# Minor Tail Protein gp31 and an Antibody Fv: A Residue-by-Residue Reading

The target is the C-terminal domain-containing minor tail protein gp31 from Paracoccaceae. Residues are numbered sequentially along each chain.

Target sequence: MPISQTTITGSVKTPGNLDAAITGITFTLTKSDYEAGEIIAKNTVNGAVIEADGDFSVTLWPNDKGMNGDSKYKMKFTFGDGSTVDLAEIYVKHSDTPKTIEDVALETKLAGALKGYTAVVLTQAEYDALATKSPTTAYILKGV

Starting antibody, the first reference: VH: QVQLQESGPGLVAPSQSLSITCTVSGFSLTDYSVNWVRQPPGKGLEWLGMINSGGKTSYNSALKSRLSISKDNSKSQVFLKMNSLHTDDTARYYCARQKAFIMIYWGQGTTVTVSS VL: DIVLTQSPASLSASVGETVTITCRASGNVAGLLAWYQQKQGKSPQLLVYYAASLKDGVPSRFSGSGSGTQYSLKINSLQPDDFGSYYCQHSYEYPYTFGGGTKLEIK

Here is the predicted structure of the unmutated complex.
Amino acid sequence: MPISQTTITGSVKTPGNLDAAITGITFTLTKSDYEAGEIIAKNTVNGAVIEADGDFSVTLWPNDKGMNGDSKYKMKFTFGDGSTVDLAEIYVKHSDTPKTIEDVALETKLAGALKGYTAVVLTQAEYDALATKSPTTAYILKGV
Amino acid sequence: QVQLQESGPGLVAPSQSLSITCTVSGFSLTDYSVNWVRQPPGKGLEWLGMINSGGKTSYNSALKSRLSISKDNSKSQVFLKMNSLHTDDTARYYCARQKAFIMIYWGQGTTVTVSS
Amino acid sequence: DIVLTQSPASLSASVGETVTITCRASGNVAGLLAWYQQKQGKSPQLLVYYAASLKDGVPSRFSGSGSGTQYSLKINSLQPDDFGSYYCQHSYEYPYTFGGGTKLEIK
Repeated sequence: MPISQTTITGSVKTPGNLDAAITGITFTLTKSDYEAGEIIAKNTVNGAVIEADGDFSVTLWPNDKGMNGDSKYKMKFTFGDGSTVDLAEIYVKHSDTPKTIEDVALETKLAGALKGYTAVVLTQAEYDALATKSPTTAYILKGV
Repeated sequence: QVQLQESGPGLVAPSQSLSITCTVSGFSLTDYSVNWVRQPPGKGLEWLGMINSGGKTSYNSALKSRLSISKDNSKSQVFLKMNSLHTDDTARYYCARQKAFIMIYWGQGTTVTVSS
Repeated sequence: DIVLTQSPASLSASVGETVTITCRASGNVAGLLAWYQQKQGKSPQLLVYYAASLKDGVPSRFSGSGSGTQYSLKINSLQPDDFGSYYCQHSYEYPYTFGGGTKLEIK
């Protein structure tokens, strides 16, 4: 029997050159769990390439479908120079239709800061209007 | 304000090449992807291809041998070229801006008629 | 390539009626499915994205639904302004494709 899936979309930008640009995002399961007798193993990694426009799409097993229900995903950014930054954990509730990373952050009650990296949730227009853009801030873009 | 405007030749003979320019304003081509879509008279929409902000392209599988999409970021222009035209290539050609997998802003389109 | 099959190809309905247009994908598009309205002589206009999210300014009588390979656009309480053509489109993978369209005529 197929296990549940939830698609997450988003747009993320950093100011900087190609060596400092975000090129990928990964989601690593923090605890093993089970759905319908199938194990979803701790440290399973799902990832997406982030194109130059900042857009990404990833499909994850939703944490609320687990028998134990206590797993989360650790987010990690990958940069063009090969470096990575660990971010805060998120909790993914099941949805049959795509959710934005902003929606997932709200469901997790994310406080607007991610461990090891500052995160700001804003519209594309608000991002474009910033007089300066911090090289240590992940700008998570709200929907259209 | 975000705007896209297509400019093309109007009338082209069969076997010749088509060149259409999409001129954009209100945004930078270094931040957004642009798609090309056409619509033959009385028929449906057909996706032709795209160029992303980094210059990577993808094309309609049936047409890719005849299509080329390029851009000039400094001039805010995206170019569609189609070779070896047939009368079936008569259509209205649109460009549209994509962000987050969504095409919200479209040009008005330009009509190209392929006829002897 | 993922092929989108729309039904019906055309329909006529009266003002105040409710209609449903369907879009079947030849493979999973994971909800990365949009609906466009196109009025005669105009550019397409986005109505619904991500299968069920309504674009700002679109009347709430429009709704999208579906997942996997099966999607629908529902229009409640048709208005005269709703006549035109409707297209589904996926953005799951390149190449993107459109459905064949549905022409809606209001009597």

Every structure and every ranking below is computed from models, not measured, so read each effect on binding as a prediction.

## CDR-L1 and CDR-L2 of VL

What happens if two small VL side chains grow, with Ala30 to Phe in CDR-L1 and Ala51 to Thr in CDR-L2?

The variant ranks higher and becomes the new reference. Ala30 only grazes target Thr7 and Pro98, whereas Phe30 forms a backbone hydrogen bond to Thr7. Thr51 rests against target Thr97, as Ala51 did. Away from the mutations, VH Lys56 gains a salt bridge with target Glu51. Phe30 probably helps by covering more surface, but the two mutations arrive together and share the credit.

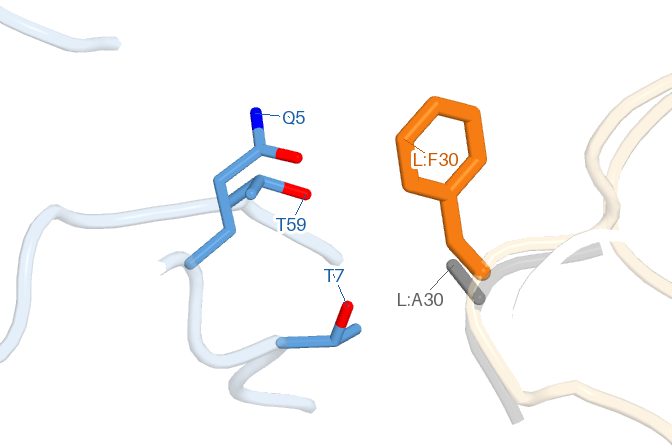
VL Ala30 to Phe, with the old side chain in gray, the new one in orange and target residues Gln5, Thr7 and Thr59 in blue. Only one of the repeated predictions is pictured each time, with dashes for its possible hydrogen bonds; a bond that most other predictions lack is treated as absent in the text.

How much does the ring at VL position 30 matter, if Phe30 to Gly is the only mutation?

This variant ranks lower, and the reference stays. Gly30 keeps the backbone hydrogen bond to target Thr7, so the likely cost is the missing side chain. VL Asn28 gains a hydrogen bond to target Gln5, while VH Lys56 loses its salt bridge with Glu51.

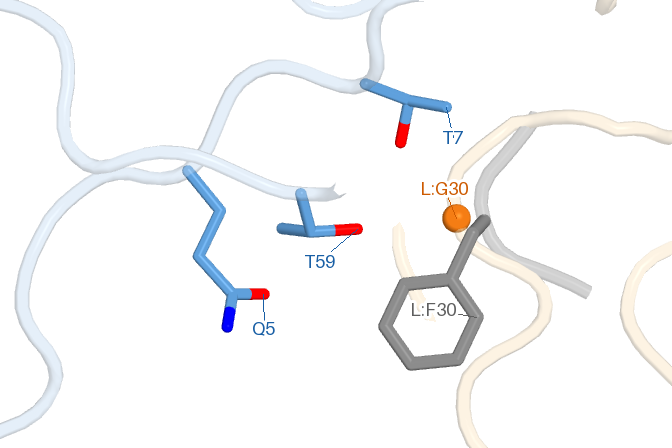
VL Phe30 to Gly, beside target residues Gln5, Thr7 and Thr59.

Could a flexible side chain and a charge serve CDR-L1, through VL Phe30 to Met and Gly31 to Glu?

Much lower is where this variant ranks, and the reference is unchanged. In the reference, Phe30 has its backbone bond to target Thr7, and Gly31 sits lightly near Pro98. The model finds no reliable placement for the variant, so there are no new contacts to compare. A charged Glu beside nonpolar Pro98 may be a poor match, but the pair cannot be split.

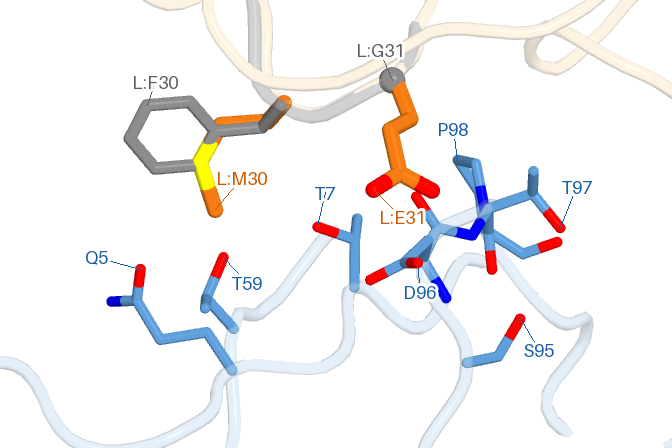
VL Phe30 to Met and Gly31 to Glu, with the variant laid onto the reference's pose near target residues Thr7, Thr97 and Pro98.

## CDR-H3 of VH

What do VH Lys99 to Arg and Ala100 to Lys do at the center of CDR-H3?

Together they lift the variant far up the ranking, and both are carried forward. Lys99 merely brushes target Asp55; Arg99 forms a salt bridge with it and packs against Val144. Ala100 offers only a backbone hydrogen bond to Asp55. Lys100 keeps that bond, pairs with Glu102, lies against Gly10, Ser11 and Val144, and reaches the backbone of Leu141 and Gly143. Positive side chains facing acidic residues probably explain much of the gain, though the mutations are not separated. Nearby, VH Arg97 also gains a hydrogen bond to the backbone of Val144.

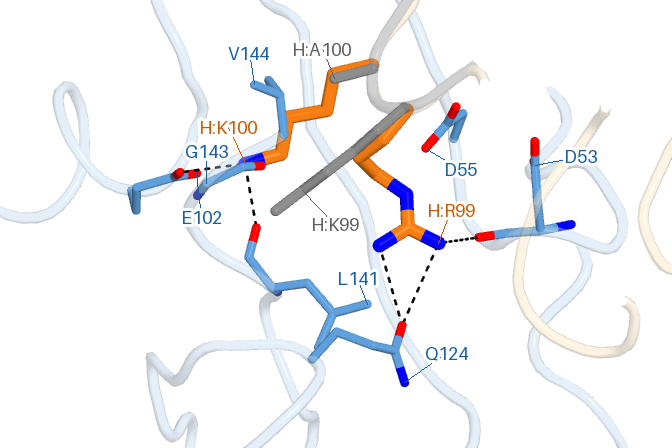
VH Ala100 to Lys and Lys99 to Arg, with the old binder laid onto the new pose near target residues Asp55, Glu102, Leu141 and Val144.

Can this loop do without charge and bulk, with VH Arg99 to Leu and Tyr105 to Gly?

The variant ranks far lower and is set aside. Arg99 holds the salt bridge with target Asp55 and packs on Val144, while Tyr105 has only slight contact with Val144. No trustworthy pose emerges for the replacement. Leu cannot form a salt bridge, which may contribute, but the part played by Gly105 is unknown.

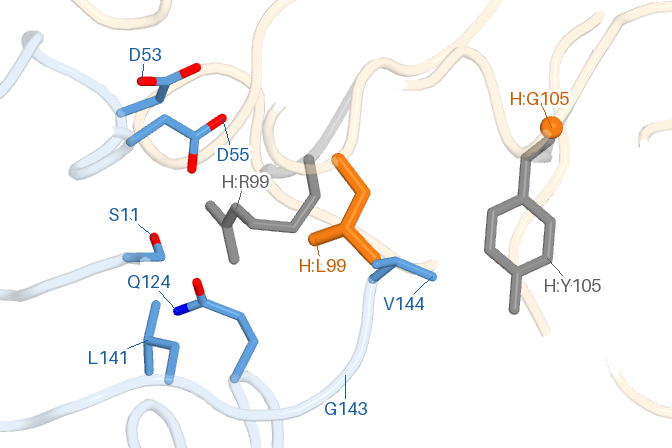
VH Arg99 to Leu and Tyr105 to Gly, with the variant laid onto the reference's pose near target residues Asp55 and Val144.

## The VL Face near Thr9 and Pro98

What if the aromatic and aliphatic residues trade places, with VL Leu32 to Tyr in CDR-L1 and Tyr50 to Leu in CDR-L2?

A steep drop in rank follows, and the reference holds. Leu32 packs against target Pro98; Tyr50 covers Thr9 and Pro98 and hydrogen-bonds to Thr9. The variant's binding pose is left uncertain. Leu50 has no polar group to replace the hydroxyl of Tyr, a plausible part of the loss, although Tyr32 may matter too.

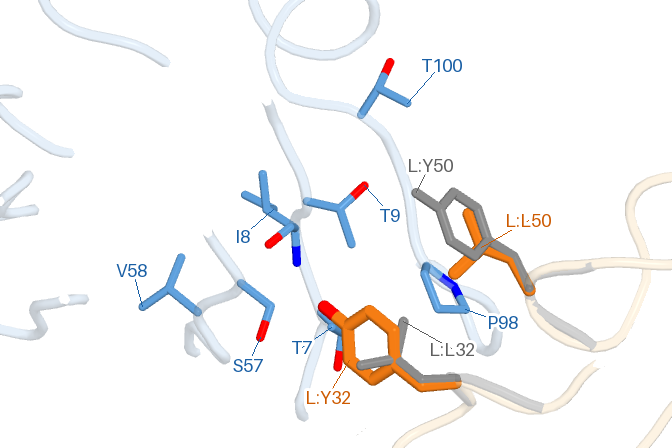
VL Leu32 to Tyr and Tyr50 to Leu, with the variant laid onto the reference's pose near target residues Thr9 and Pro98.

## CDR-H1 and CDR-H3 of VH

Does reversing a charge help, with VH Asp31 to Lys in CDR-H1 and Ile104 to Val in CDR-H3?

It ranks far lower, so neither mutation is kept. Asp31 pairs with target Lys13 but sits near the like-charged Asp128. Lys31 reverses this, gaining a salt bridge with Asp128 and giving up the one with Lys13, and it still packs on Gln124. Val104 barely meets target Val144, which Ile104 packs against. The smaller side chain may cost some contact, but nothing here accounts for so large a fall.

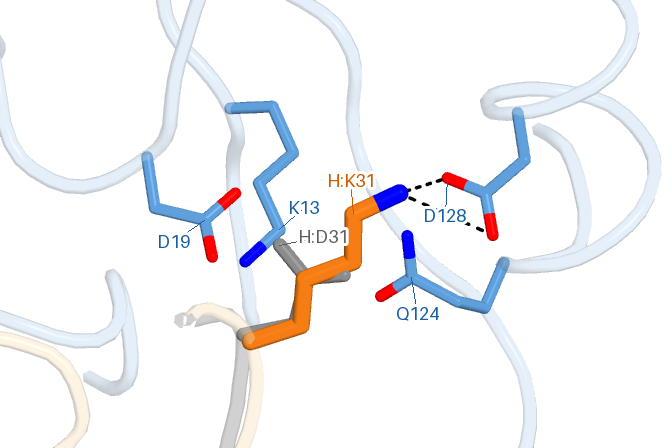
VH Asp31 to Lys, beside target residues Lys13, Gln124 and Asp128.

## CDR-H3 and CDR-L1 Together

Will a neutral polar residue do in place of the lysine, with VH Lys100 to Asn and VL Gly31 to Asn?

The variant falls far down the ranking, and the reference remains. Lys100 has its salt bridge with target Glu102, its hydrogen bonds to the backbone of Leu141 and Gly143, and its packing on Gly10, Ser11 and Val144. VL Gly31 touches Pro98 only lightly. The model cannot place the variant with confidence. Asn carries no charge to pair with Glu102, a likely handicap, though Asn31 may share the blame.

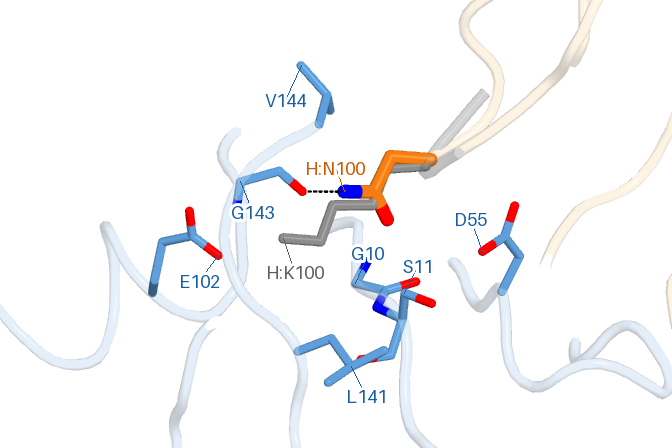
VH Lys100 to Asn, near target residues Glu102, Leu141 and Gly143.

Now that CDR-H3 carries Arg99 and Lys100, does VL Phe30 to Gly fare any differently?

No: it ranks lower again and is not adopted. The backbone hydrogen bond to target Thr7 survives once more, which again points to the lost aromatic bulk. On VH, Arg99 loses its salt bridge with Asp55, and Ser53 its hydrogen bond to the backbone of Ala52.

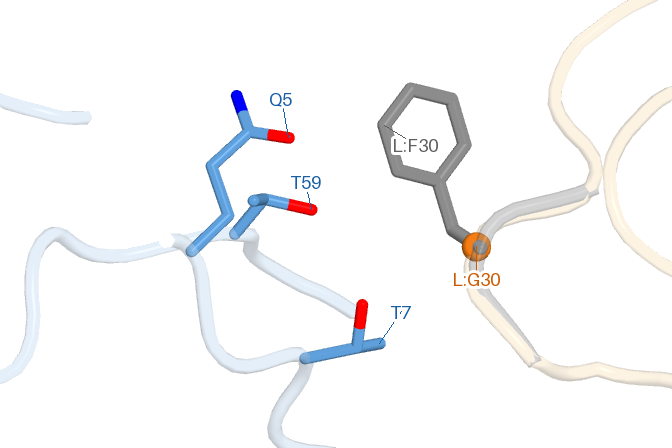
VL Phe30 to Gly in the updated reference, beside target residues Gln5, Thr7 and Thr59.

What if both loops shrink, with VH Arg99 to Val and VL Phe30 to Ser?

This ranks far lower, leaving the reference in place. Val99 only skims target Asp55, where Arg99 formed a salt bridge, and an uncharged side chain cannot restore that pairing. Ser30 retains the backbone bond to Thr7. VH Arg97 also loses its hydrogen bond to the backbone of Val144, and Lys100 its packing there. The mutations' shares remain unknown.

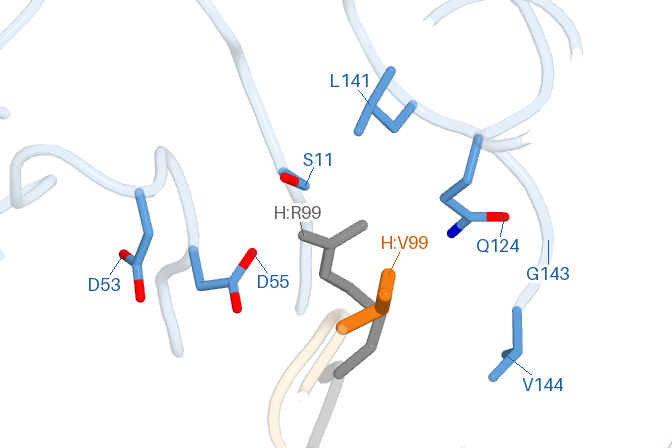
VH Arg99 to Val, near target residues Asp55, Gln124 and Val144.

## CDR-L3 of VL

Can a residue without steady target contact matter, as VL Tyr94 to Leu asks?

The variant ranks higher, and Leu94 joins the reference. Neither Tyr94 nor Leu94 holds a lasting contact with the target. The changes appear on VH: Ser33 and Ser53 gain backbone hydrogen bonds to target Asp53, and Asn52 gains one to the backbone of Glu51. Ser53 drops its bond to the backbone of Ala52, and Ile102 its packing on Val144. How a VL mutation brings this about is not explained by the contacts.

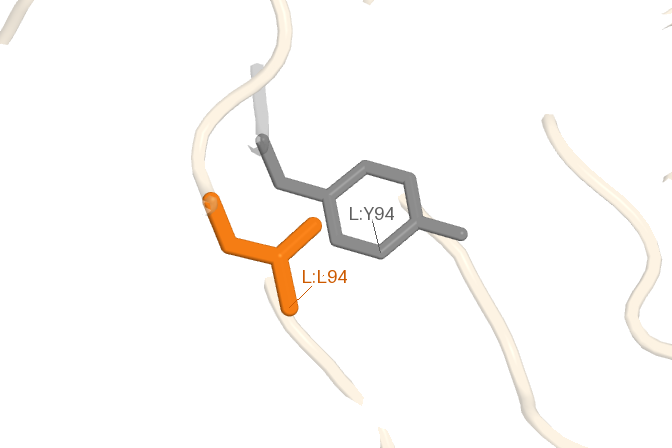
VL Tyr94 to Leu, with no target residue close enough to be drawn.

## Tyrosines and CDR-L2

What becomes of the interface when two tyrosines go, with VH Tyr32 to Asp in CDR-H1 and VL Tyr50 to Gly in CDR-L2?

It ranks far lower, and the reference stands. VL Tyr50 packs on target Thr9 and Pro98 and hydrogen-bonds to Thr9; Gly50 has no side chain to do either and only skims Thr97 and Pro98. VH Tyr32 has light contacts with Asp53, Gln124 and Val144, and Asp32 has no steady ones. The salt bridge from VH Arg99 to Asp55 disappears too. The pair leaves the blame shared.

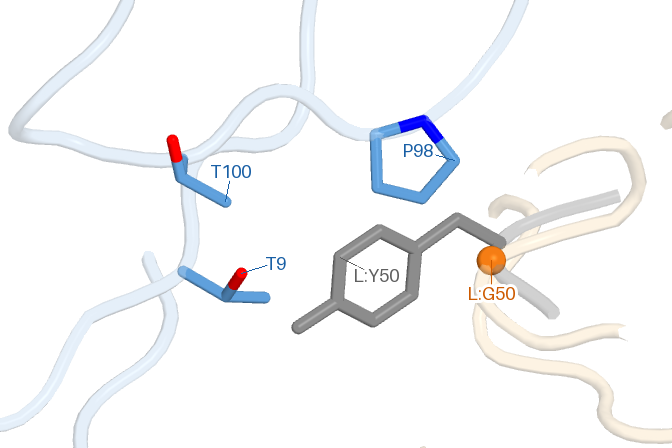
VL Tyr50 to Gly, near target residues Thr9, Pro98 and Thr100.

Would a large ring nearby add something, with VL Ala52 to Phe alone?

Despite closer contact, the variant ranks lower and is dropped. Ala52 hardly meets target Thr97, while Phe52 packs against it. Extra contact is evidently not enough here, and the contacts do not show what offsets it.

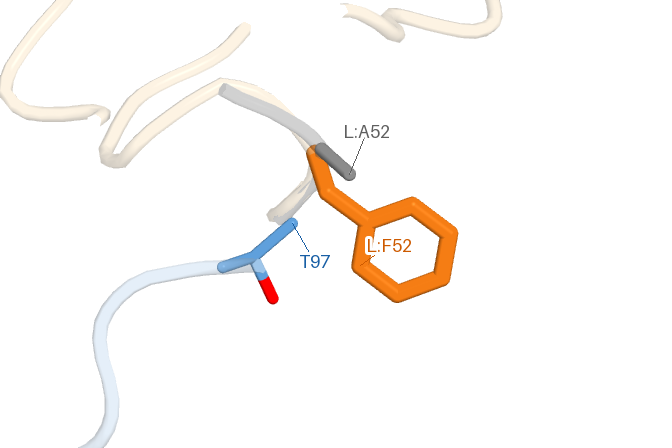
VL Ala52 to Phe, beside target residue Thr97.

## The VH Loops

Can nonpolar side chains replace charged ones, with VH Asp31 to Phe and Arg97 to Met?

The variant ranks lower, and both charged residues stay. Asp31 packs on target Gln124, though near Asp128; Phe31 only grazes Lys13 and Asp53. Arg97 hydrogen-bonds to the backbone of Val144, which nonpolar Met97 cannot imitate. VH Arg99 also loses its links to Asp55 and Gln124. These losses fit the lower rank without dividing it between the mutations.

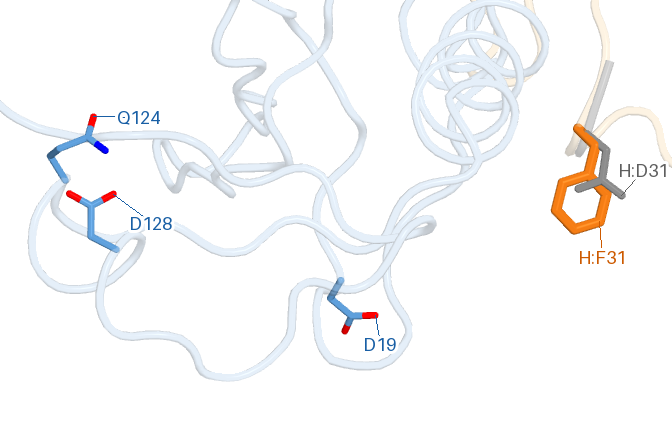
VH Asp31 to Phe, beside target residues Asp19, Gln124 and Asp128.

Is any positive charge enough at position 100, with VH Lys100 to Arg and Ile102 to Ser?

This one ranks far lower, and the reference is retained. Lys100 pairs with target Glu102 and bonds to the backbone of Leu141 and Gly143; Ile102 touches Val144 lightly. The variant has no dependable pose. Arg keeps the positive charge, so lost charge does not explain the fall, and Ser102 may contribute.

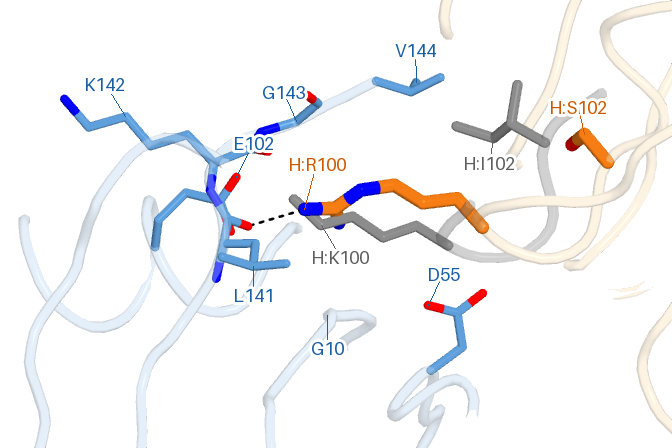
VH Lys100 to Arg and Ile102 to Ser, near target residues Glu102, Leu141, Gly143 and Val144.

How do small changes fare opposite target Asp53, with VH Ser33 to Thr and Ser53 to Asp?

They send the variant far down the ranking, and the serines remain. Both serines hydrogen-bond to target Asp53 through backbone and side chain. Thr33 keeps only the side-chain bond, while VH Asp53 packs close to target Asp53 with the same negative charge. That repulsion is a likely reason, though Thr33 is not tested alone. VH Arg99 also loses its salt bridge with Asp55.

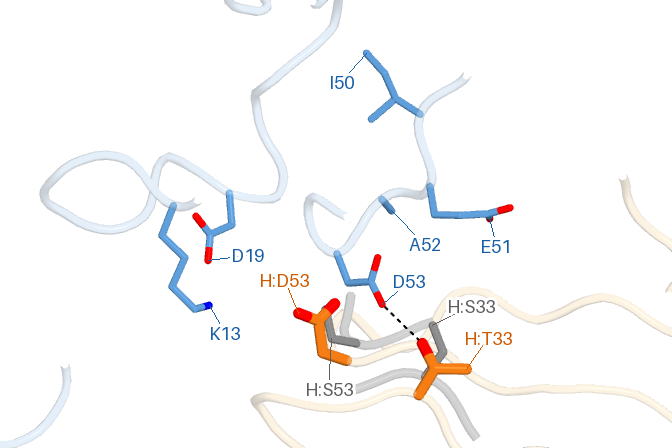
VH Ser53 to Asp and Ser33 to Thr, near target residues Glu51, Ala52 and Asp53.

What if VH Lys100 to Arg comes instead with Ile104 to Trp?

The variant ranks lower, and the reference is kept. Arg100 retains the salt bridge with target Glu102 and gains a hydrogen bond to Ser11, but loses the one to the backbone of Gly143. Trp104 still packs on Val144. Elsewhere, VH Phe101 loses its packing on Thr9, and VL Leu32 its packing on Pro98. The larger side chains may fit less comfortably, but that is only a guess.

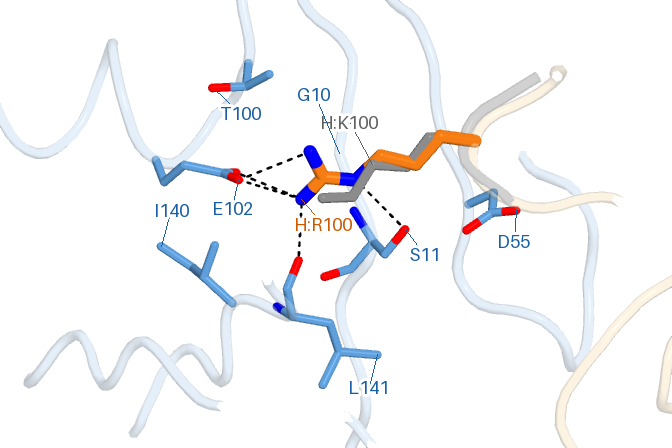
VH Lys100 to Arg, near target residues Ser11, Glu102 and Leu141.

## The Finished Interface

The best design carries VH Arg99 and Lys100 with VL Phe30, Thr51 and Leu94, and it ranks far higher than the starting antibody.

Final antibody: VH: QVQLQESGPGLVAPSQSLSITCTVSGFSLTDYSVNWVRQPPGKGLEWLGMINSGGKTSYNSALKSRLSISKDNSKSQVFLKMNSLHTDDTARYYCARQRKFIMIYWGQGTTVTVSS VL: DIVLTQSPASLSASVGETVTITCRASGNVFGLLAWYQQKQGKSPQLLVYYTASLKDGVPSRFSGSGSGTQYSLKINSLQPDDFGSYYCQHSYELPYTFGGGTKLEIK

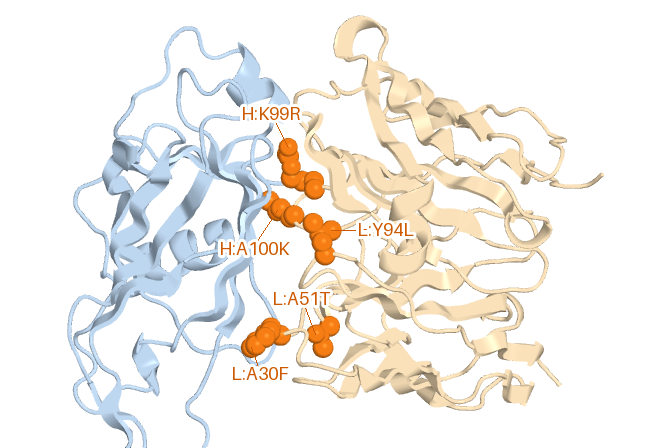
The whole final complex, with the target in pale blue, the binder in pale orange and the side chains that differ from the start as orange spheres.

## What This Target Wants from a Binder

The predictions favor a positively charged CDR-H3 facing the target's acidic Asp55 and Glu102. VH position 99 seems to want Arg: Leu and Val both rank far lower, though each comes with a second mutation. Position 100 favors Lys, and Arg does not improve on it in either pairing. Around them, Arg97 reaches the backbone of Val144, and Phe101 and Ile104 supply nonpolar packing.

Opposite target Asp53, small hydrogen-bonding serines at VH 33 and 53 look suitable, and an added negative charge is best avoided. VH Asp31 is worth keeping, although its replacements were never tested alone.

On VL, position 30 favors an aromatic ring: removing it alone lowers the rank in both references tested. Tyr50 appears to need both its ring and its hydroxyl, and Leu32 suits the surface near Pro98, with doubt because their mutations came in pairs. Keep Ala52 small, and leave Gly31 alone unless it can be tested by itself. Leu94 is favored without touching the target, a reminder that visible contacts do not tell the whole story.